Side chain choices for a nanobody against a Bacillota DUF1653 protein

A proline on one strand of the target, a DUF1653 domain-containing protein from Bacillota, lay against three aromatic side chains of the starting nanobody. All structures and binding effects described here were predicted by a model, and none was measured.

Target sequence: MSNEIKVQRPYRHFKGNLYYVHSIVKHSETGEELVSYQMLYPPYDMYVRPLKMFQEKVEEGREDNITNQVYRFELYTGK

Starting nanobody: QVQLVESGGGLVQAGGSLRLSCAASGSIVSSYAMGWYRQAPGKQRELVAAIDSGGSTEYGDFVKGRFTISRGNAKNTVYLQMNSLSVEDTAVYYCAAGIYWRGRFIAFWWGQGTQVTVSS

Backbone model:
């Protein structure tokens, strides 16, 4: 099963915070795909994270998986 | 990629009616909450109406039953029916799309706005 990342969409991290995924970009030297995303809470910083890492599942048994998500970042629509 | 395009604005006499339309790209209307905001010169942008993906609606206090938000049959268009308009309703009206988070509408996508002018 693939965890396709949709750009220009909000995502919820498994710890409960919201982020906005702007784009998937390519590292100009290595070709690695990186997700460009932003905190939706102060200080609203921008981040990049390797696409494969962004798509990872939450480790089983994590007590801080307060949203009970399968993936570390999941598309959020308000539910 | 996400585009919202408003239409239906214009000049109308006080007491009159207008229907605003917002066409959204793709199927985001069925997946996300949709809303209308307005901004008069020198004022803060304020929520007029919102509708969640399940059809529940919310209105700004100033609406007082005069406006109705609804979705189109194809669920890629949202409407704002505005009745009993007064001069105080003059503003640029913006379509917005987003999510409800902890009971609040958070807009991530905006249209360009459509002018509504109510003459006395």
């Amino acid at each position: 099963m693939s965890n396709e990342i949709k750009v220009q969409r909000p995502y919820r991290h498994f710890k409960g915070n919201l982020y906005y995924v702007h784009s998937i970009v390519k590292h100009s030297e290595t070709g690695e795909e990186l997700v460009s995303y932003q905190m939706l809470y102060p200080p609203y910083d921008m981040y990049v994270r390797p696409l494969k890492m962004f798509q990872e599942k939450v480790e089983e048994g994590r007590e801080d998986n307060i949203t009970n998500q399968v993936y570390r970042f999941e598309l959020y629509t308000g539910k | 990629q996400v585009q919202l395009v408003e239409s239906g604005g214009g000049l109308v006499q006080a007491g009159g009616s207008l229907r605003l339309s917002c066409a959204a790209s793709g199927s985001i209307v069925s997946s996300y909450a949709m809303g209308w905001y307005r901004q008069a010169p020198g004022k803060q942008r304020e929520l007029v109406a919102a509708i969640d993906s399940g059809g529940s609606t919310e209105y700004g206090d100033f609406v007082k039953g005069r406006f109705t938000i609804s979705r189109g049959n194809a669920k890629n268009t949202v409407y704002l029916q505005m009745n009993s308009l007064s001069v105080e309703d003059t503003a640029v009206y913006y379509c917005a799309a987003g999510i409800y988070w902890r009971g609040r509408f958070i807009a991530f996508w905006w249209g360009q706005g459509t002018q509504v002018t109510v003459s006395s």

Numbering runs sequentially along each chain and follows no antibody scheme. At the start, the binder's Y32, in CDR1, rested on target P10 and T77. In CDR3, I99 lay against target Y76 and T77, W101 against L18 and Y76, and F108 against P10, Y20 and L40. Binder W109 covered target R9 and P10 and hydrogen bonded to the backbone of Q8. In each trial, a script made substitutions in the best binder so far, called the parent sequence.

Trial 1 changed S to D at position 31 in CDR1, and the binder was predicted to be tighter than the parent sequence. The serine had only grazed target T77, whereas the aspartate formed a salt bridge with K79, the last residue of the target chain. Pairing a carboxylate with that lysine probably explained the gain, and D31 was carried forward.

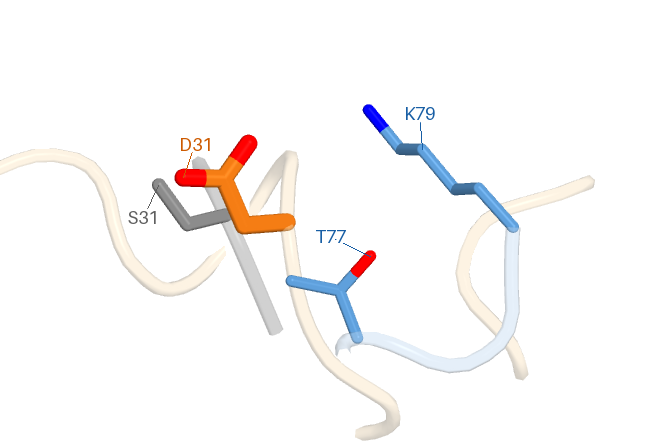
S to D at position 31, with the old side chain in gray, the new one in orange, and target T77 and K79 in blue. The close-ups each come from a single predicted structure, whose polar contacts are dashed; the discussion ignores those that don't recur across predictions.

Trial 2 combined S to G at position 30 with F to Y at position 108, and as I read the prediction, it was a large loss for binding. Binder S30 had brushed target K79, while F108 had sat on P10, Y20 and L40. The variant could not be placed reliably on the target. Glycine may have loosened CDR1, or the added hydroxyl may have suited that greasy patch poorly. Neither substitution was kept.

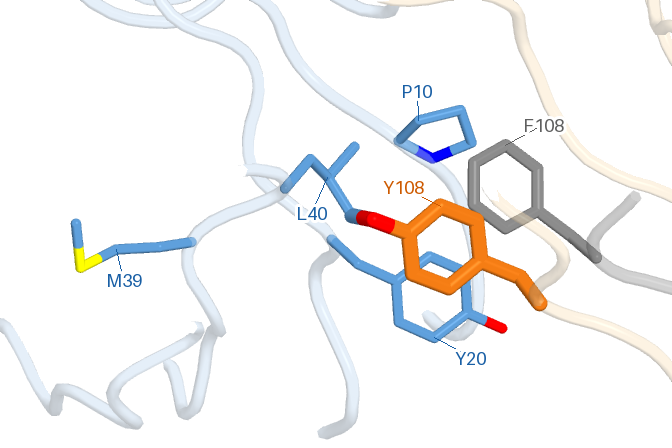
F to Y at position 108, beside target P10, Y20, M39 and L40.

After trial 3, D to N at position 31, predicted affinity turned out lower. Asparagine has nearly the shape of aspartate but no charge, so the likely cost was the salt bridge to target K79, although no dependable pose emerged to confirm it.

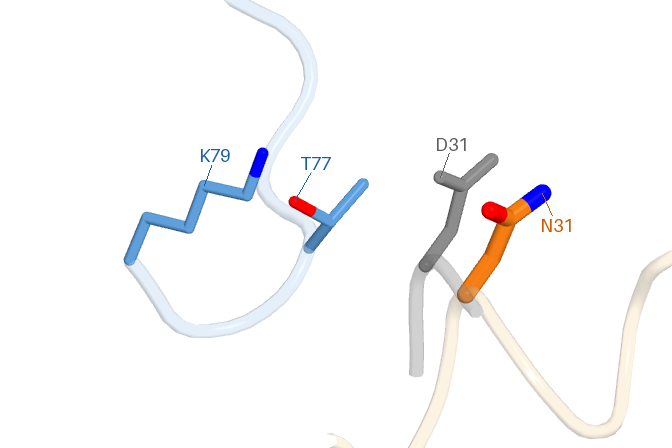
D to N at position 31, near target T77 and K79.

In trial 4, Y to Q at position 32 greatly reduced modelled target engagement relative to the parent sequence. The tyrosine had lain on target P10 and T77, and the variant's placement was uncertain. Aromatic faces stack well on proline rings, and a flexible, polar glutamine was presumably a poor replacement.

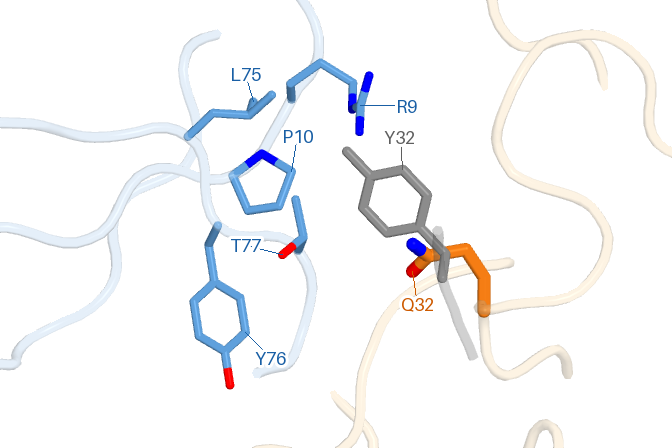
Y to Q at position 32, with target R9, P10 and T77.

The trial 5 variant, with I to M at position 99 and Y to I at position 100, was expected to bind far worse. In the parent sequence, I99 touched target P10, Y76 and T77, while Y100 only skimmed Y76. Trading a compact branched residue for a long, flexible methionine may have hurt, but with two CDR3 changes and no trustworthy pose, the blame could not be assigned.

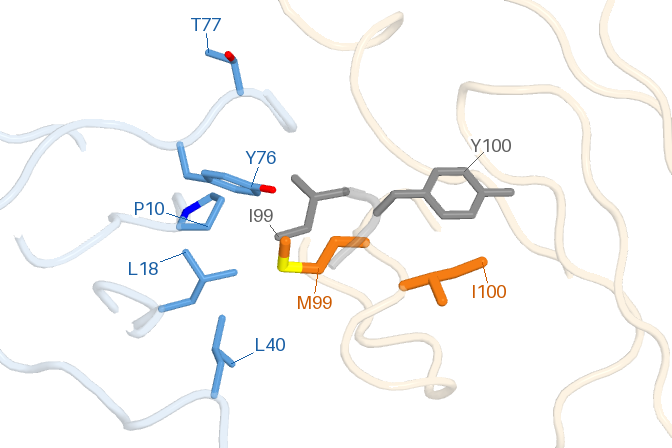
I to M at position 99 and Y to I at position 100, with target P10, Y76 and T77.

Trial 6 tested F to S at position 108, and the computed verdict was a large loss. No convincing complex resulted. Serine is small and polar, so it probably left bare the hydrophobic surface of target P10, Y20 and L40 that phenylalanine had covered.

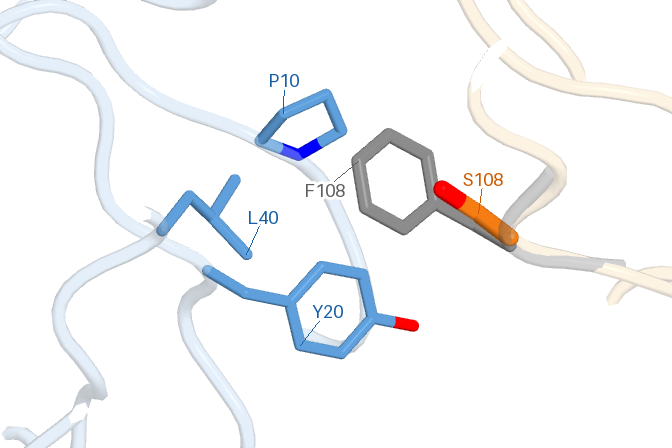
F to S at position 108, laid onto the earlier design's pose beside target P10, Y20 and L40.

Trial 7 paired Y to F at position 32 with W to S at position 109, giving a binder predicted to be much looser than the parent sequence. Both original residues touched target P10, with Y32 also reaching T77 and W109 reaching R9. The variant gave up a hydroxyl and a whole indole at once and had no clear binding mode, so this trial could not separate their costs.

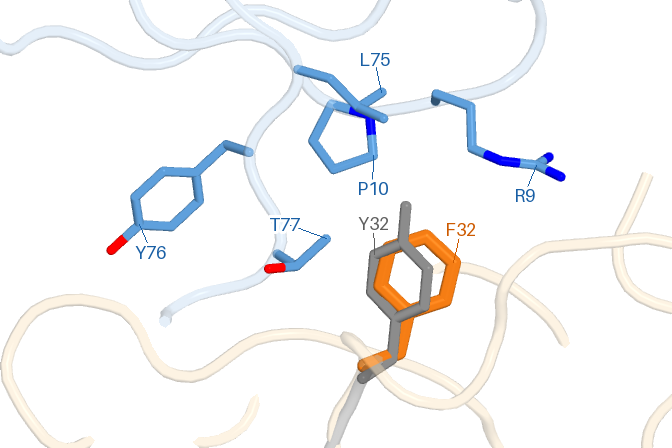
Y to F at position 32, overlaid on the earlier design's pose with target R9, P10 and T77.

Trial 8 changed D to W at position 31, which by my reading of the model was a heavy loss for binding. Tryptophan could not replace the charge pairing with target K79, and its bulk may also have crowded that target loop. Where it would sit remained unresolved.

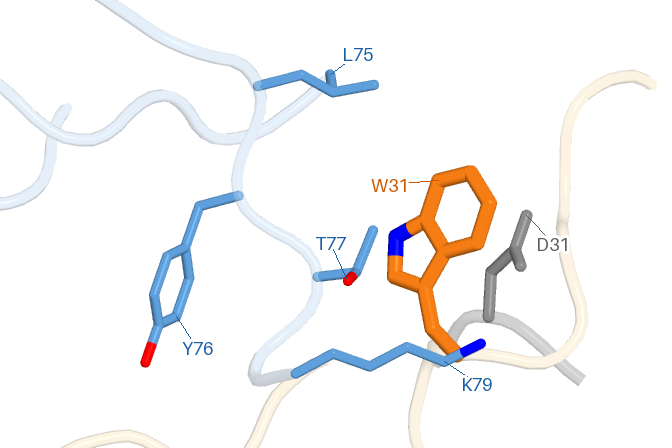
D to W at position 31, laid onto the earlier design's pose near target L75, Y76, T77 and K79.

Following trial 9, D to L at position 31, computed affinity came out lower, again without a reliable pose. Leucine, like asparagine and tryptophan, removed the charge facing target K79. That shared loss suggested that this parent sequence benefited from the acid itself, and D31 stayed.

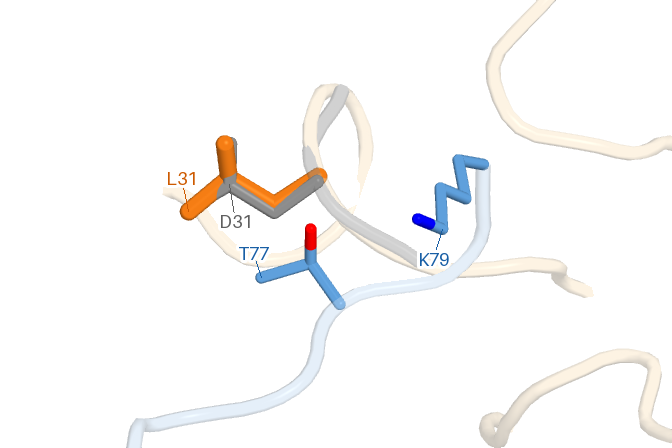
D to L at position 31, with target T77 and K79.

The effect of trial 10, W to Y at position 109, was a sharp drop in predicted target engagement. The tryptophan had spread across target R9 and P10. The tyrosine variant's contacts were uncertain, but a single ring may have been too small to cover both residues.

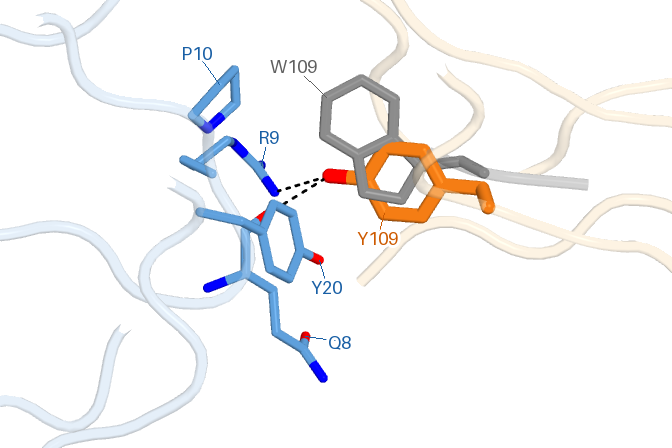
W to Y at position 109, beside target Q8, R9, P10 and Y20.

The trial 11 variant carried Y to F at position 32 alone and, according to the model, probably bound far worse. Phenylalanine retained the ring that had rested on target P10 and T77, yet no credible pose was found. The hydroxyl seemed to matter, though the contacts did not explain why. This substitution could therefore have been enough to account for trial 7.

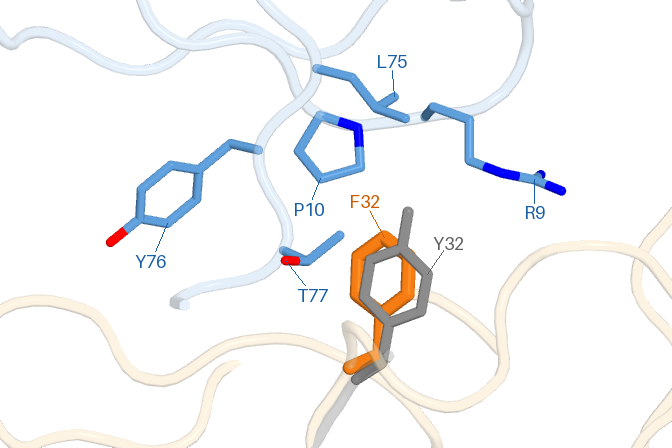
Y to F at position 32, superimposed on the earlier design's pose near target R9, P10 and T77.

Trial 12 tried I to W at position 99, and the predicted verdict was a large loss. Isoleucine had fitted among target P10, Y76 and T77. An indole was plausibly too big for that space, although the variant gave no firm structure to inspect.

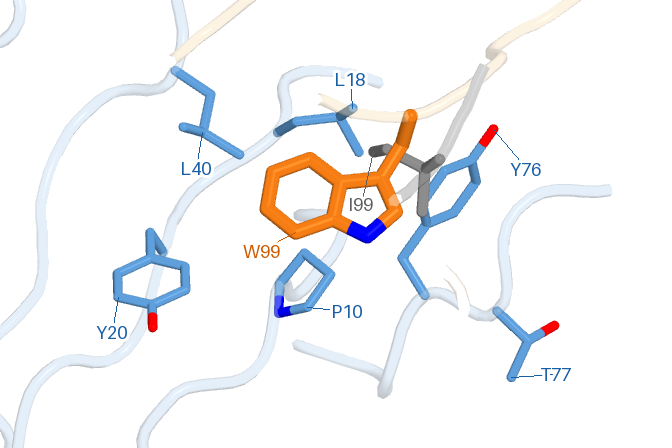
I to W at position 99, among target P10, L18, Y20, L40, Y76 and T77.

Trial 13, W to M at position 101, left the modelled binder looser than the parent sequence. This CDR3 tryptophan had leaned on target L18 and Y76, and the methionine variant could not be positioned with confidence. Methionine is also hydrophobic, so the missing ingredient may have been the broad, flat ring.

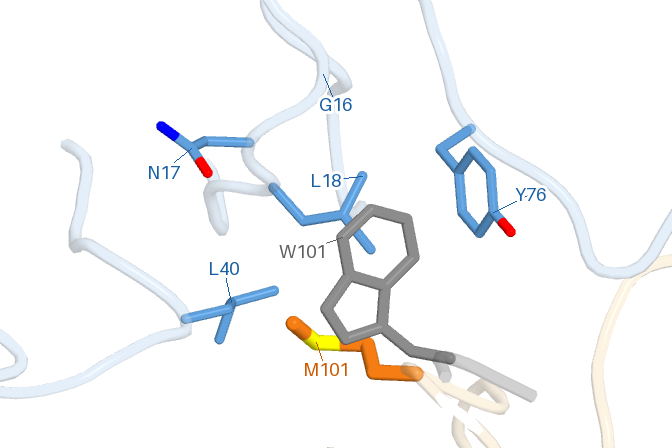
W to M at position 101, with target G16, N17, L18 and Y76.

Trial 14 combined I to V at position 99 with F to I at position 108, and as I read the prediction, it was a large gain for binding. Binder V99 held on to target Y76 and T77 but no longer reached P10, while I108 covered P10, Y20 and L40 as phenylalanine had. New contacts appeared nearby. The backbone of binder Y100 hydrogen bonded to target Y76, binder W101 hydrogen bonded to the backbone of target G16, and binder W109 met target Y20.

Two smaller, beta-branched hydrophobic residues may have let CDR3 settle more closely against the target. Neither was tested alone, so the credit belonged to the pair, and both joined D31 in the parent sequence.

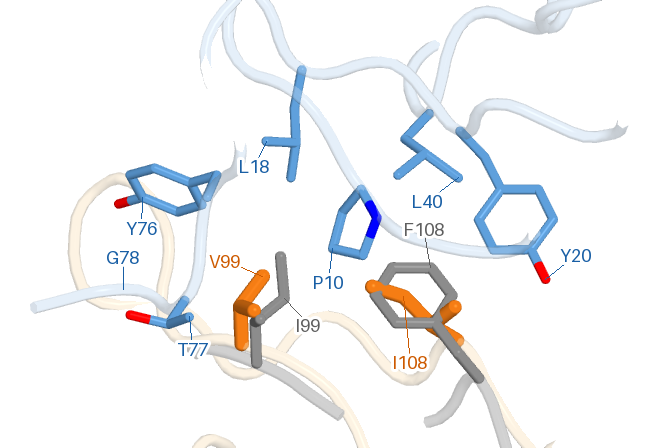
I to V at position 99 and F to I at position 108, with target P10, Y20, L40, Y76 and T77.

After trial 15, D to T at position 31 plus Y to F at position 32, predicted affinity turned out much lower. In the new parent sequence, D31 only brushed target T77 and K79, while Y32 still lay on P10 and T77. The variant had no dependable pose. Since phenylalanine at position 32 had already been costly alone, the result said little about threonine.

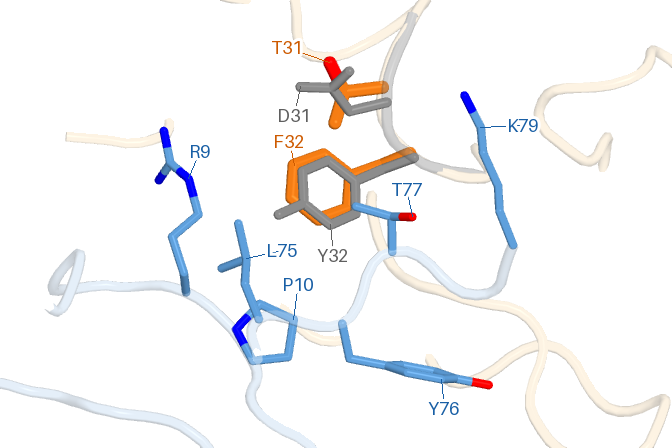
D to T at position 31 and Y to F at position 32, laid onto the earlier design's pose with target P10, T77 and K79.

In trial 16, Y to F at position 32 with W to Q at position 109 strongly reduced computed target engagement. Binder Y32 had contacted target P10 and T77, and W109 by now spanned R9, P10 and Y20. Glutamine was unlikely to replace so much surface, but the pose was uncertain and the missing tyrosine hydroxyl again confounded the comparison.

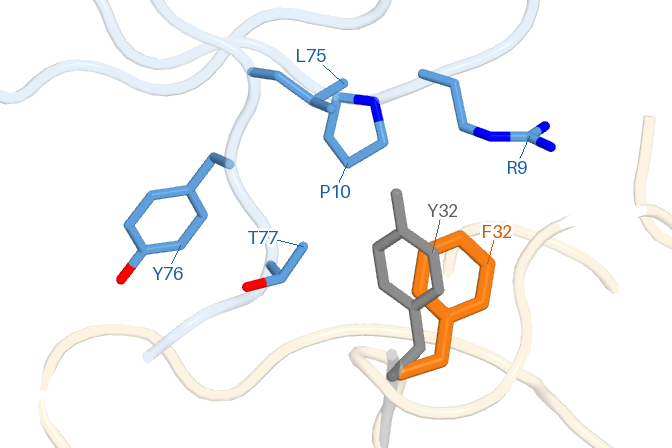
Y to F at position 32, set on the earlier design's pose beside target R9, P10 and T77.

The trial 17 variant, I to D at position 28 in CDR1, was predicted to bind the target better. Isoleucine had made no lasting contact, whereas aspartate formed a salt bridge with target R9. The binder's framework residue Q1 also gained packing and a hydrogen bond with target Q8, and binder D31 settled against target T77. The new charge pair probably anchored this edge of the interface, and D28 was carried forward.

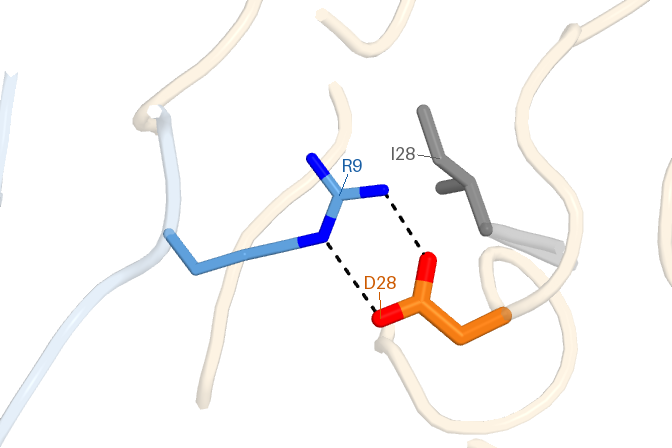
I to D at position 28 beside target R9, with the old binder laid onto the new pose.

Trial 18 tested D to P at position 28, and the modelled verdict was a large loss. Proline still touched target R9, but the salt bridge disappeared, as did a backbone hydrogen bond from binder Q1 to target Q8. Simple contact with the arginine was apparently no substitute for an opposite charge, and proline may also have constrained the loop.

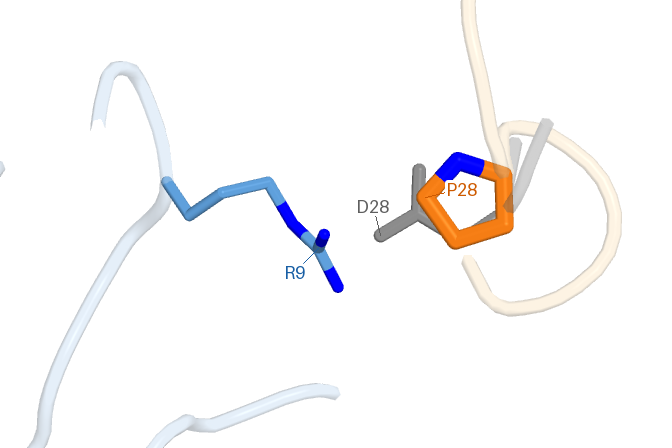
D to P at position 28, beside target R9.

Trial 19 combined V to Y at position 99 with R to Y at position 102, and the binder was expected to be far looser than the parent sequence. Binder V99 had nestled against target Y76 and T77, while R102 only grazed K15, G16 and N17. No reliable complex emerged. Crowding at position 99 would fit the earlier tryptophan result, but a cost at position 102 could not be excluded.

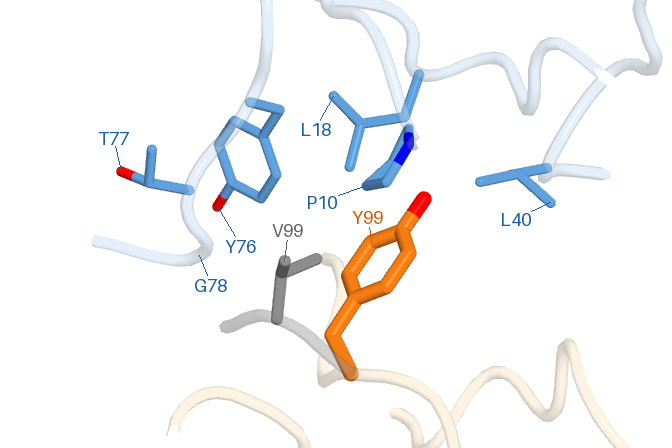
V to Y at position 99, with target P10, Y76, T77 and G78.

The best design overall was the trial 17 variant, predicted to bind far better than the start. It carried I to D at position 28, S to D at position 31, I to V at position 99 and F to I at position 108.

Final nanobody: QVQLVESGGGLVQAGGSLRLSCAASGSDVSDYAMGWYRQAPGKQRELVAAIDSGGSTEYGDFVKGRFTISRGNAKNTVYLQMNSLSVEDTAVYYCAAGVYWRGRFIAIWWGQGTQVTVSS

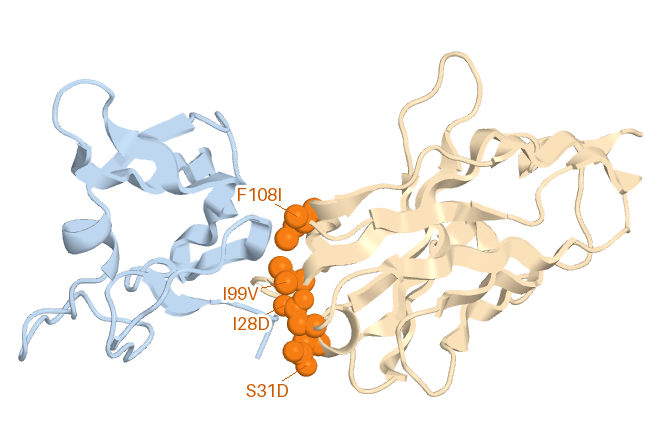
The whole final complex, with the target in pale blue, the binder in pale orange and the side chains that differ from the start as orange spheres.

Against this target, the predictions favored a snug hydrophobic center in CDR3. The best pairing was valine at position 99, against target Y76 and T77, with isoleucine at 108, against target P10, Y20 and L40. Around it they favored particular aromatics: tyrosine at 32 on target R9, P10 and T77, tryptophan at 101 reaching target G16, N17, L18 and Y76, and tryptophan at 109 across target R9, P10 and Y20, with a hydrogen bond to Y20 in the final model. In CDR1 they also preferred aspartate at 28, opposite target R9, and at 31, where it first paired with target K79 and ended up resting on T77.

The predictions disfavored removing either acid, putting a bulky ring at 99 or a small polar residue at 108, and shrinking either tryptophan. Even conservative aromatic exchanges, Y to F at position 32 and W to Y at position 109, carried large predicted costs.